Side chains at an antibody interface with an Enterococcus protein

The target is an Enterococcus protein containing a putative pyridoxamine 5'-phosphate oxidase domain. The site is a patch where a helix, several strands and nearby loops meet, and the binder is an antibody Fv.

Target sequence: MNTYETMHKLIQISQTFLISTIDVRGFPTTIVVSPPLQRDGIQMMTFYLNGNGESVENIIRDGKGSVCCYREKSYQSLSLKGKFSIRPFSEEDRALLNQYQLKLDHEEPVTVVFETMIAKVHAEGRTVNLVL

Starting binder: VH: DVQLQESGPSLVKPSQTLSLTCSVTGDSVTRNSWSWIRKFPGNRLEYMGYVTSKGDTLYNPSLKSRISITRDTSKNQYYLDLNSVTTEDTATYYCANLTLKYWGQGTLVTVSA VL: DIVLTQSPATLSVTPGNSVSLSCRASQSVLYNLHWYQQKSHESPRLLIKFAVVRISGIPSRFSGSGSGTDFTLSINSVETEDFGMYFCQQRHLGSYTFGGGTKLEIK

Numbering runs sequentially along each chain, without an antibody numbering scheme. The heavy chain initially meets the target's E54, E57 and R61 on the helix and V24, R25 and E108 in loops. The light chain covers the target's I60, I86, R87, P88 and V110 and also reaches E108.

All structures and outcomes here come from computation, and none is measured in an experiment. Each variant is made from the current lead, the best design so far, and compared with it.

What happens with H to F at position 92 of the light chain, where the CDR-L3 histidine grazes the target's I60? The swap is predicted to be very harmful, and the starting design remains the lead. The variant has no reliable placement on the target, and so faint an original contact does not explain why.

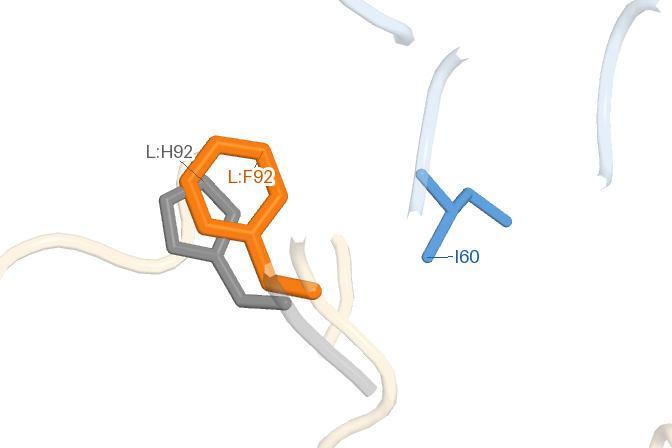
Light-chain H to F at position 92, overlaid on the earlier pose by target I60, with the old side chain gray, the new one orange and target residues blue. Here and below, any dashes link polar atoms that lie close in one sampled model; the text goes by what most predictions agree on, which may be fewer bonds.

How about G to T at position 94 of the light chain, a CDR-L3 glycine that brushes the target's I60 and R61? This is predicted to be strongly harmful and is dropped. No dependable pose emerges. Threonine's branched side chain may crowd the site, or the loop may need a backbone shape that glycine adopts more easily.

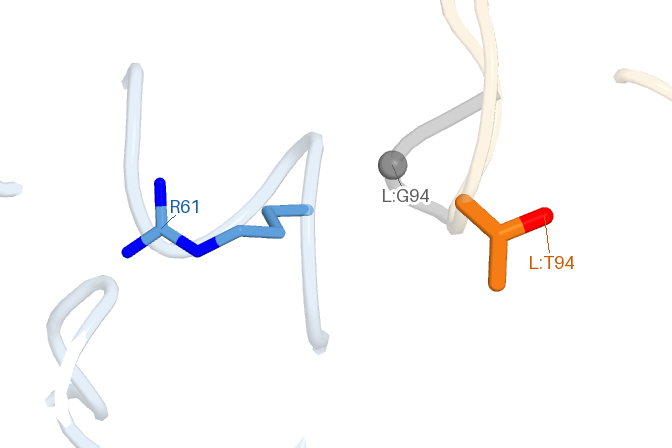
Light-chain G to T at position 94, overlaid on the earlier pose by target R61.

Light-chain V53 in CDR-L2 rests against the target's P88, so what does V to T at position 53 do? It is predicted to be helpful and becomes the current lead. Threonine touches P88 only lightly. It has valine's shape with a hydroxyl in place of a methyl, which may suit a partly exposed edge, though the contacts show no clear cause.

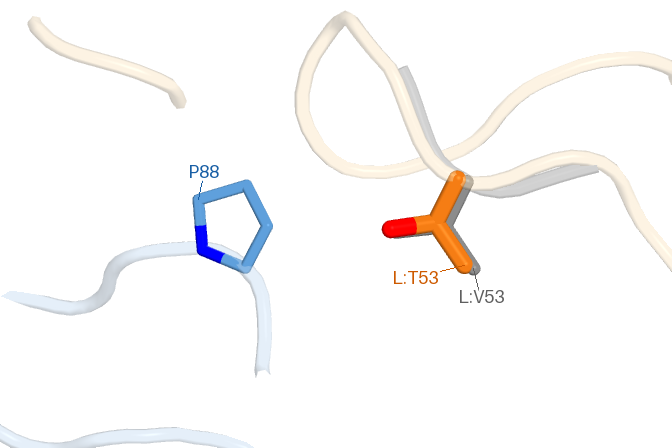
Light-chain V to T at position 53, with target P88.

What follows from Y to V at position 31 of the light chain, where the CDR-L1 tyrosine lies against the target's R87 and P88? The swap is predicted to be very harmful and is not kept. The binder's position becomes uncertain. A flat ring can cover both an arginine and a proline, and valine is probably too short to do so.

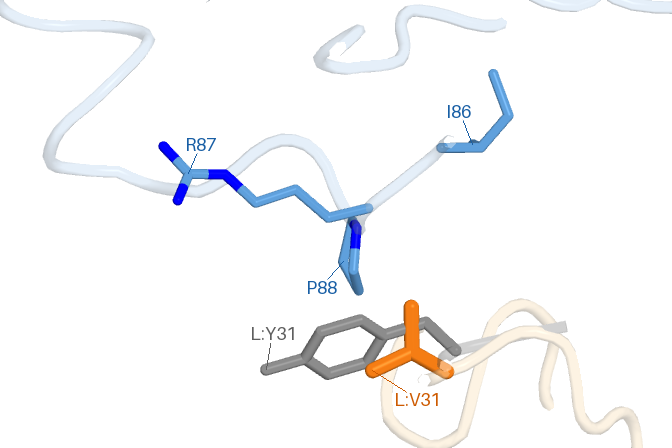
Light-chain Y to V at position 31, overlaid on the earlier pose by target I86, R87 and P88.

Light-chain F50 in CDR-L2 nestles among the target's I60, I86 and V110. What comes of F to D at position 50? The predicted effect is severely harmful, so phenylalanine stays. The variant finds no trustworthy pose, likely because it removes a large nonpolar surface and puts a charge among side chains that cannot replace the water around it.

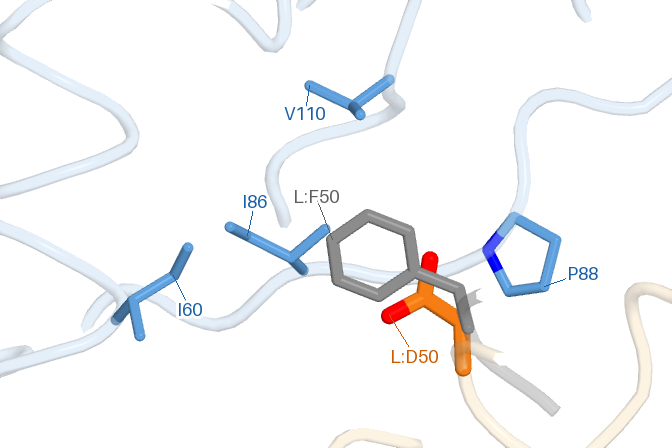
Light-chain F to D at position 50, with target I60, I86, P88 and V110.

Heavy-chain D56 in CDR-H2 sits against the target's V24 and R25, forming a salt bridge with the arginine. How does D to S at position 56 fare? It is predicted to be highly harmful and is discarded. The complex is no longer modelled with confidence. Serine is shorter and neutral, so lost packing and lost charge pairing could both contribute.

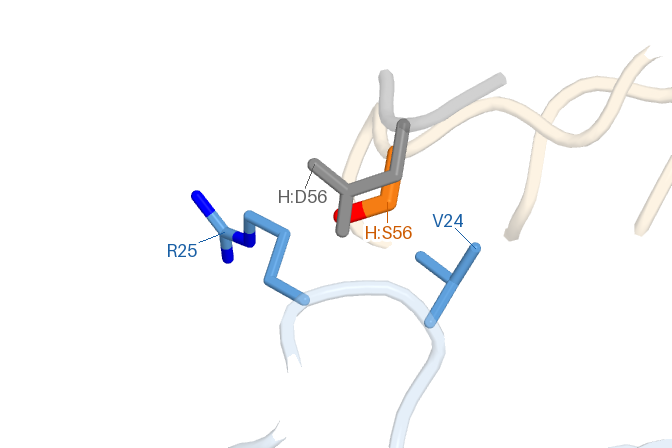
Heavy-chain D to S at position 56, with target V24 and R25.

What about G to A at position 94 of the light chain, the glycine that skims the target's I60 and R61? Alanine is predicted to be very harmful, and the lead is unchanged. No clear pose remains. Since a single methyl is enough to cause this, threonine's branching is unlikely to be the whole problem.

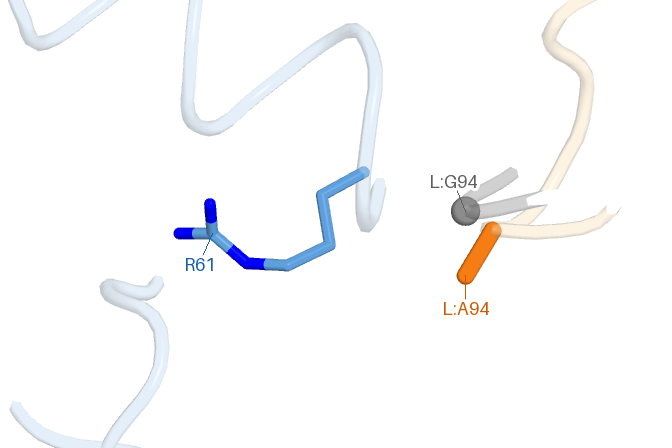
Light-chain G to A at position 94, with target R61.

Heavy-chain Y50 in CDR-H2 makes a hydrogen bond to the target's R61. What is the effect of Y to F at position 50? The swap is predicted to be strongly harmful and is left behind. The binder cannot be placed reliably. Phenylalanine keeps the ring and lacks only the hydroxyl, which points to that hydrogen bond as an important one.

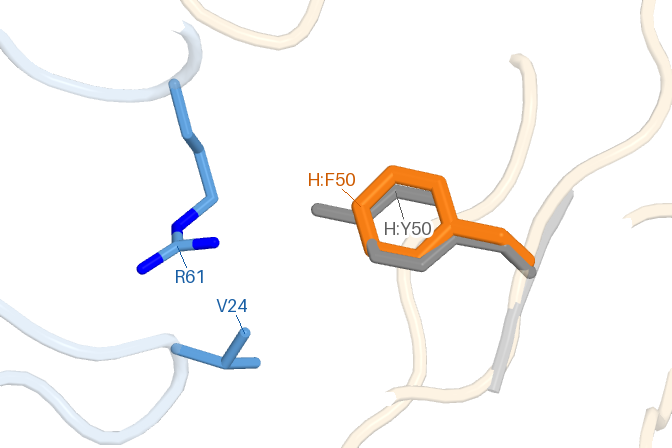
Heavy-chain Y to F at position 50, overlaid on the earlier pose by target V24 and R61.

And K to S at position 101 of the heavy chain, where the CDR-H3 lysine forms a salt bridge with the target's E108? This is predicted to be harmless, but brings no gain, so the lead keeps lysine. Serine makes no lasting contact. The bridge may be dispensable because light-chain K49, in the framework, also pairs with E108.

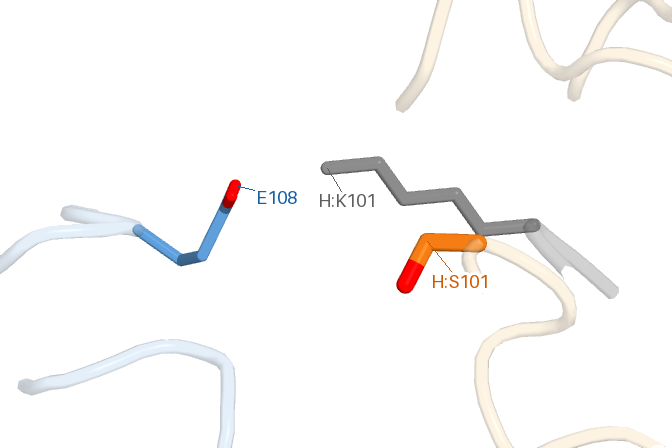
Heavy-chain K to S at position 101, with target E108.

Light-chain L30 in CDR-L1 just reaches the target's S85. What does L to E at position 30 bring? The swap is predicted to be helpful and joins light-chain T53 in the current lead. Glutamate's contact with S85 is equally faint. Its charge may complement the target's nearby K83 and R87, although no salt bridge appears.

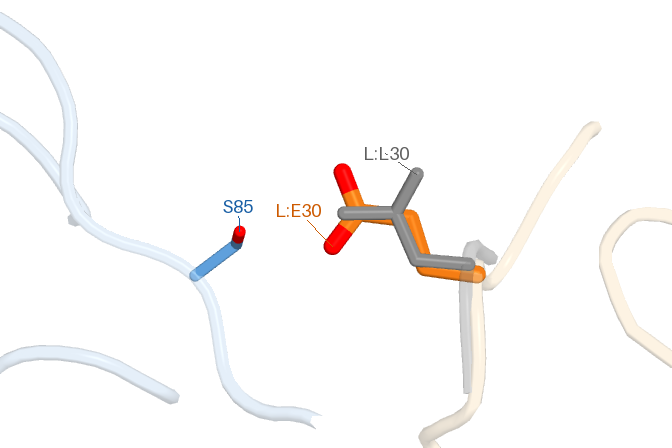
Light-chain L to E at position 30, with target S85.

How does the design respond to G to H at position 94 of the light chain, at the fringe of the target's I60 and R61? The predicted result is very harmful, and glycine is retained. The pose is unresolved. Small, branched and aromatic replacements all fare badly here, suggesting a need for glycine's backbone freedom or its lack of bulk.

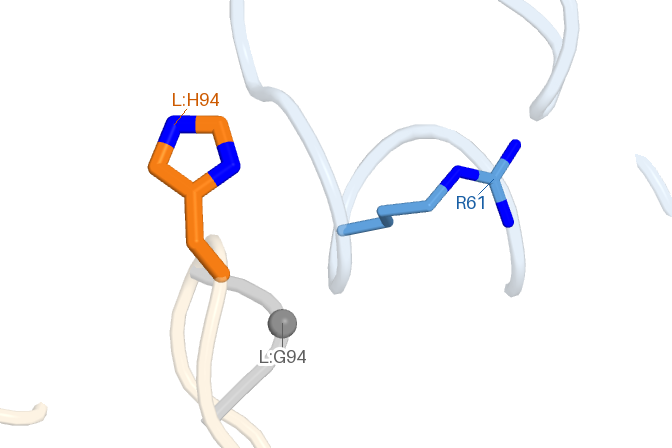
Light-chain G to H at position 94, with target R61.

Light-chain E30 now grazes the target's S85, so what happens with E to N at position 30? This is predicted to be harmful, and the lead keeps glutamate. Asparagine has no consistent contact with the target. Glutamate outperforms both a nonpolar and a neutral polar residue, which fits a role for negative charge, perhaps aided by reach.

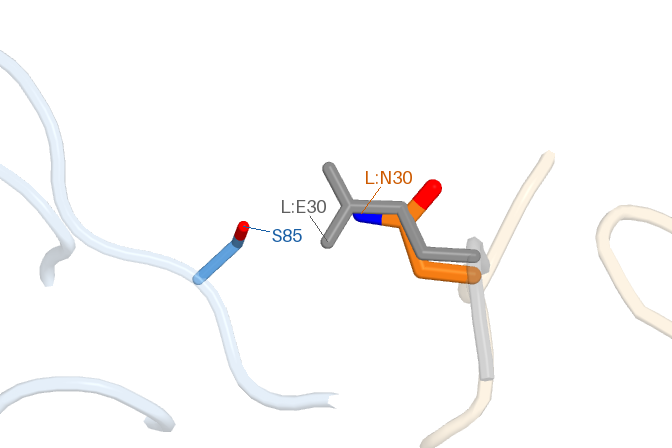
Light-chain E to N at position 30, with target S85.

Heavy-chain L98 in CDR-H3 leans on the target's E57. Where does L to P at position 98 lead? It is predicted to be harmless, with about the same result as the current lead, and is not adopted. Proline has no regular contact, and light-chain R91 stops packing against the target's I60. Neither contact seems essential in this design.

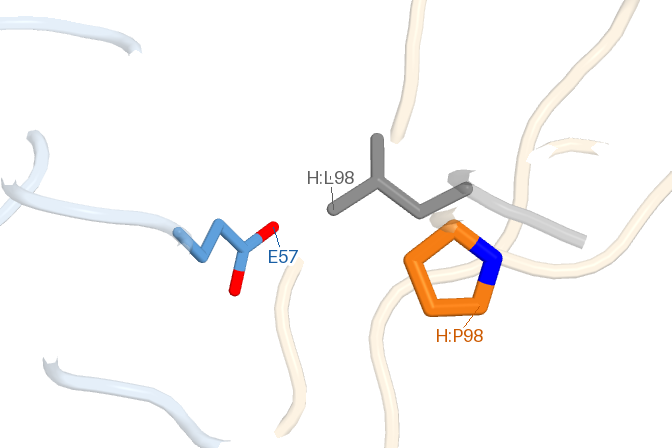
Heavy-chain L to P at position 98, with target E57.

What of Y to S at position 31 of the light chain, the tyrosine covering the target's R87 and P88? Serine is predicted to be severely harmful, so tyrosine remains. No convincing pose is found. Neither nonpolar valine nor hydroxyl-bearing serine can stand in, which suggests that the ring's size and reach are what count.

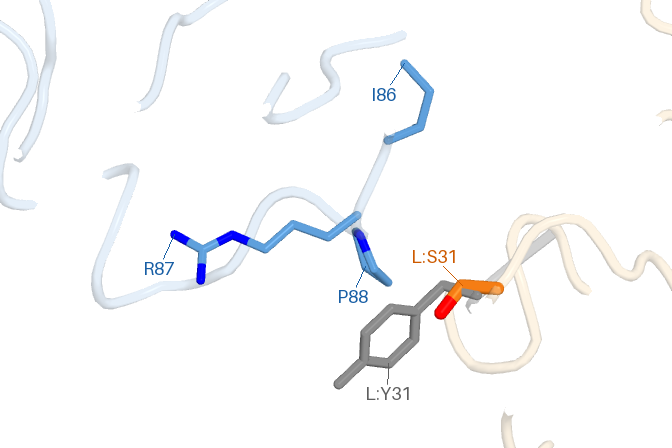
Light-chain Y to S at position 31, with target I86, R87 and P88.

Heavy-chain S53 in CDR-H2 has no persistent contact with the target. What does S to R at position 53 do? It is predicted to be helpful and is carried into the current lead. Arginine hydrogen bonds to the backbone of the target's N52, packs against E54 and forms a salt bridge with E57. Its length and charge appear to suit this acidic end of the helix, even though heavy-chain D56 loses its bridge to the target's R25.

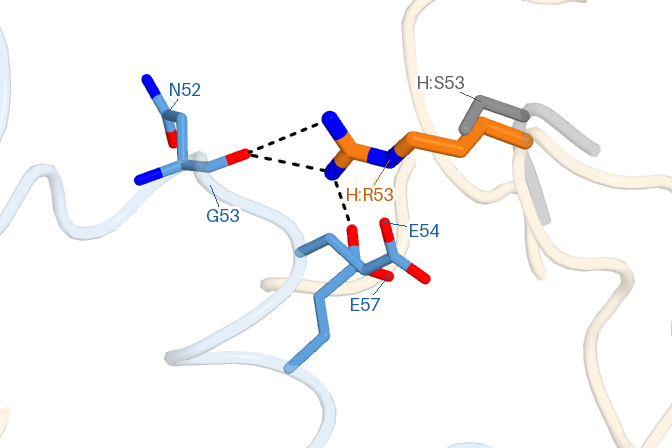
Heavy-chain S to R at position 53, with target N52, G53, E54 and E57.

What happens when H to F at position 92 of the light chain is made in this lead, where histidine still brushes the target's I60? Here it is predicted to be helpful, and the variant becomes the current lead. Phenylalanine also only grazes I60, but light-chain F50 regains its packing on that residue, while heavy-chain L58 loses its packing on the target's R61.

The same swap was predicted to be very harmful in the starting design. Light-chain T53 and E30 and heavy-chain R53 may since have steadied the pose enough to accommodate it, but no variant shows which of them matters.

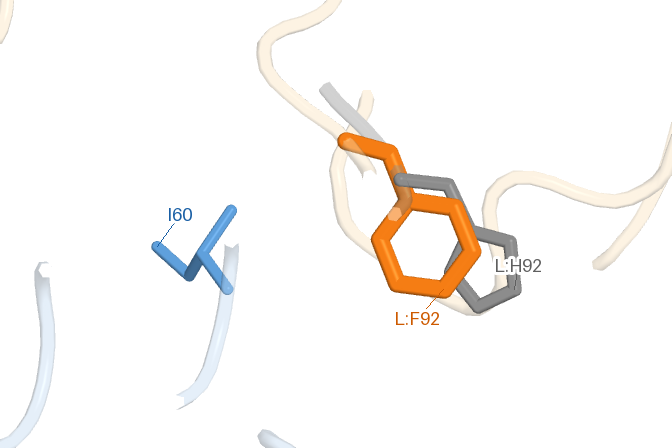
Light-chain H to F at position 92, with target I60.

Heavy-chain S33 in CDR-H1 makes a hydrogen bond to the target's E57. What results from S to D at position 33? The swap is predicted to be helpful and is kept. Aspartate only just touches E57, while light-chain R91 gains a salt bridge with it. Two acids would ordinarily repel, so the benefit may be indirect, perhaps through repositioning that arginine.

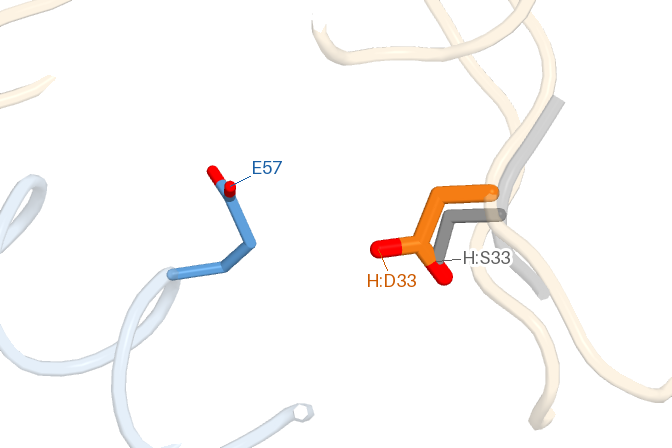
Heavy-chain S to D at position 33, with target E57.

This variant is the best overall, predicted to be far better than the start and to have a confidently modelled interface. It carries heavy-chain D33 and R53 and light-chain E30, T53 and F92. In its structure, heavy-chain D56 again bridges to the target's R25, and heavy-chain R53 keeps the hydrogen bond to the target's N52 but not the bridge to E57.

Final binder: VH: DVQLQESGPSLVKPSQTLSLTCSVTGDSVTRNDWSWIRKFPGNRLEYMGYVTRKGDTLYNPSLKSRISITRDTSKNQYYLDLNSVTTEDTATYYCANLTLKYWGQGTLVTVSA VL: DIVLTQSPATLSVTPGNSVSLSCRASQSVEYNLHWYQQKSHESPRLLIKFAVTRISGIPSRFSGSGSGTDFTLSINSVETEDFGMYFCQQRFLGSYTFGGGTKLEIK

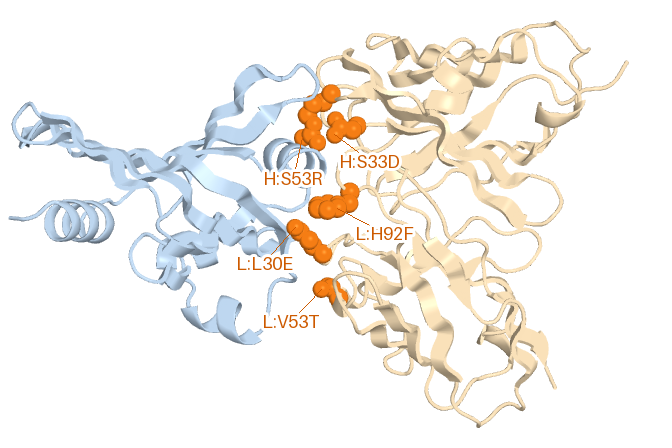
The whole final complex, with the target pale blue, the binder pale orange and side chains that differ from the start as orange spheres.

For this target, the predictions favor aromatic rings over the nonpolar patch and its rim: light-chain F50 against the target's I60, I86 and V110, and light-chain Y31 over its R87 and P88. They favor an acid at heavy-chain 56 beside the target's R25, tyrosine's hydroxyl at heavy-chain 50 and glycine at light-chain 94. The target's acidic helix face is met by long basic side chains, heavy-chain R53 and K54 and light-chain R91, though only R53 is tested by a swap.

Around the edges, the predictions prefer glutamate at light-chain 30, threonine at light-chain 53 and aspartate at heavy-chain 33, with phenylalanine at light-chain 92 depending on the rest of the design. Heavy-chain 98 and 101 each tolerate the swap tried. The changes they argue against are shrinking light-chain Y31, putting an acid in place of light-chain F50, removing the hydroxyl of heavy-chain Y50 or the carboxylate of heavy-chain D56, and adding a side chain at light-chain 94.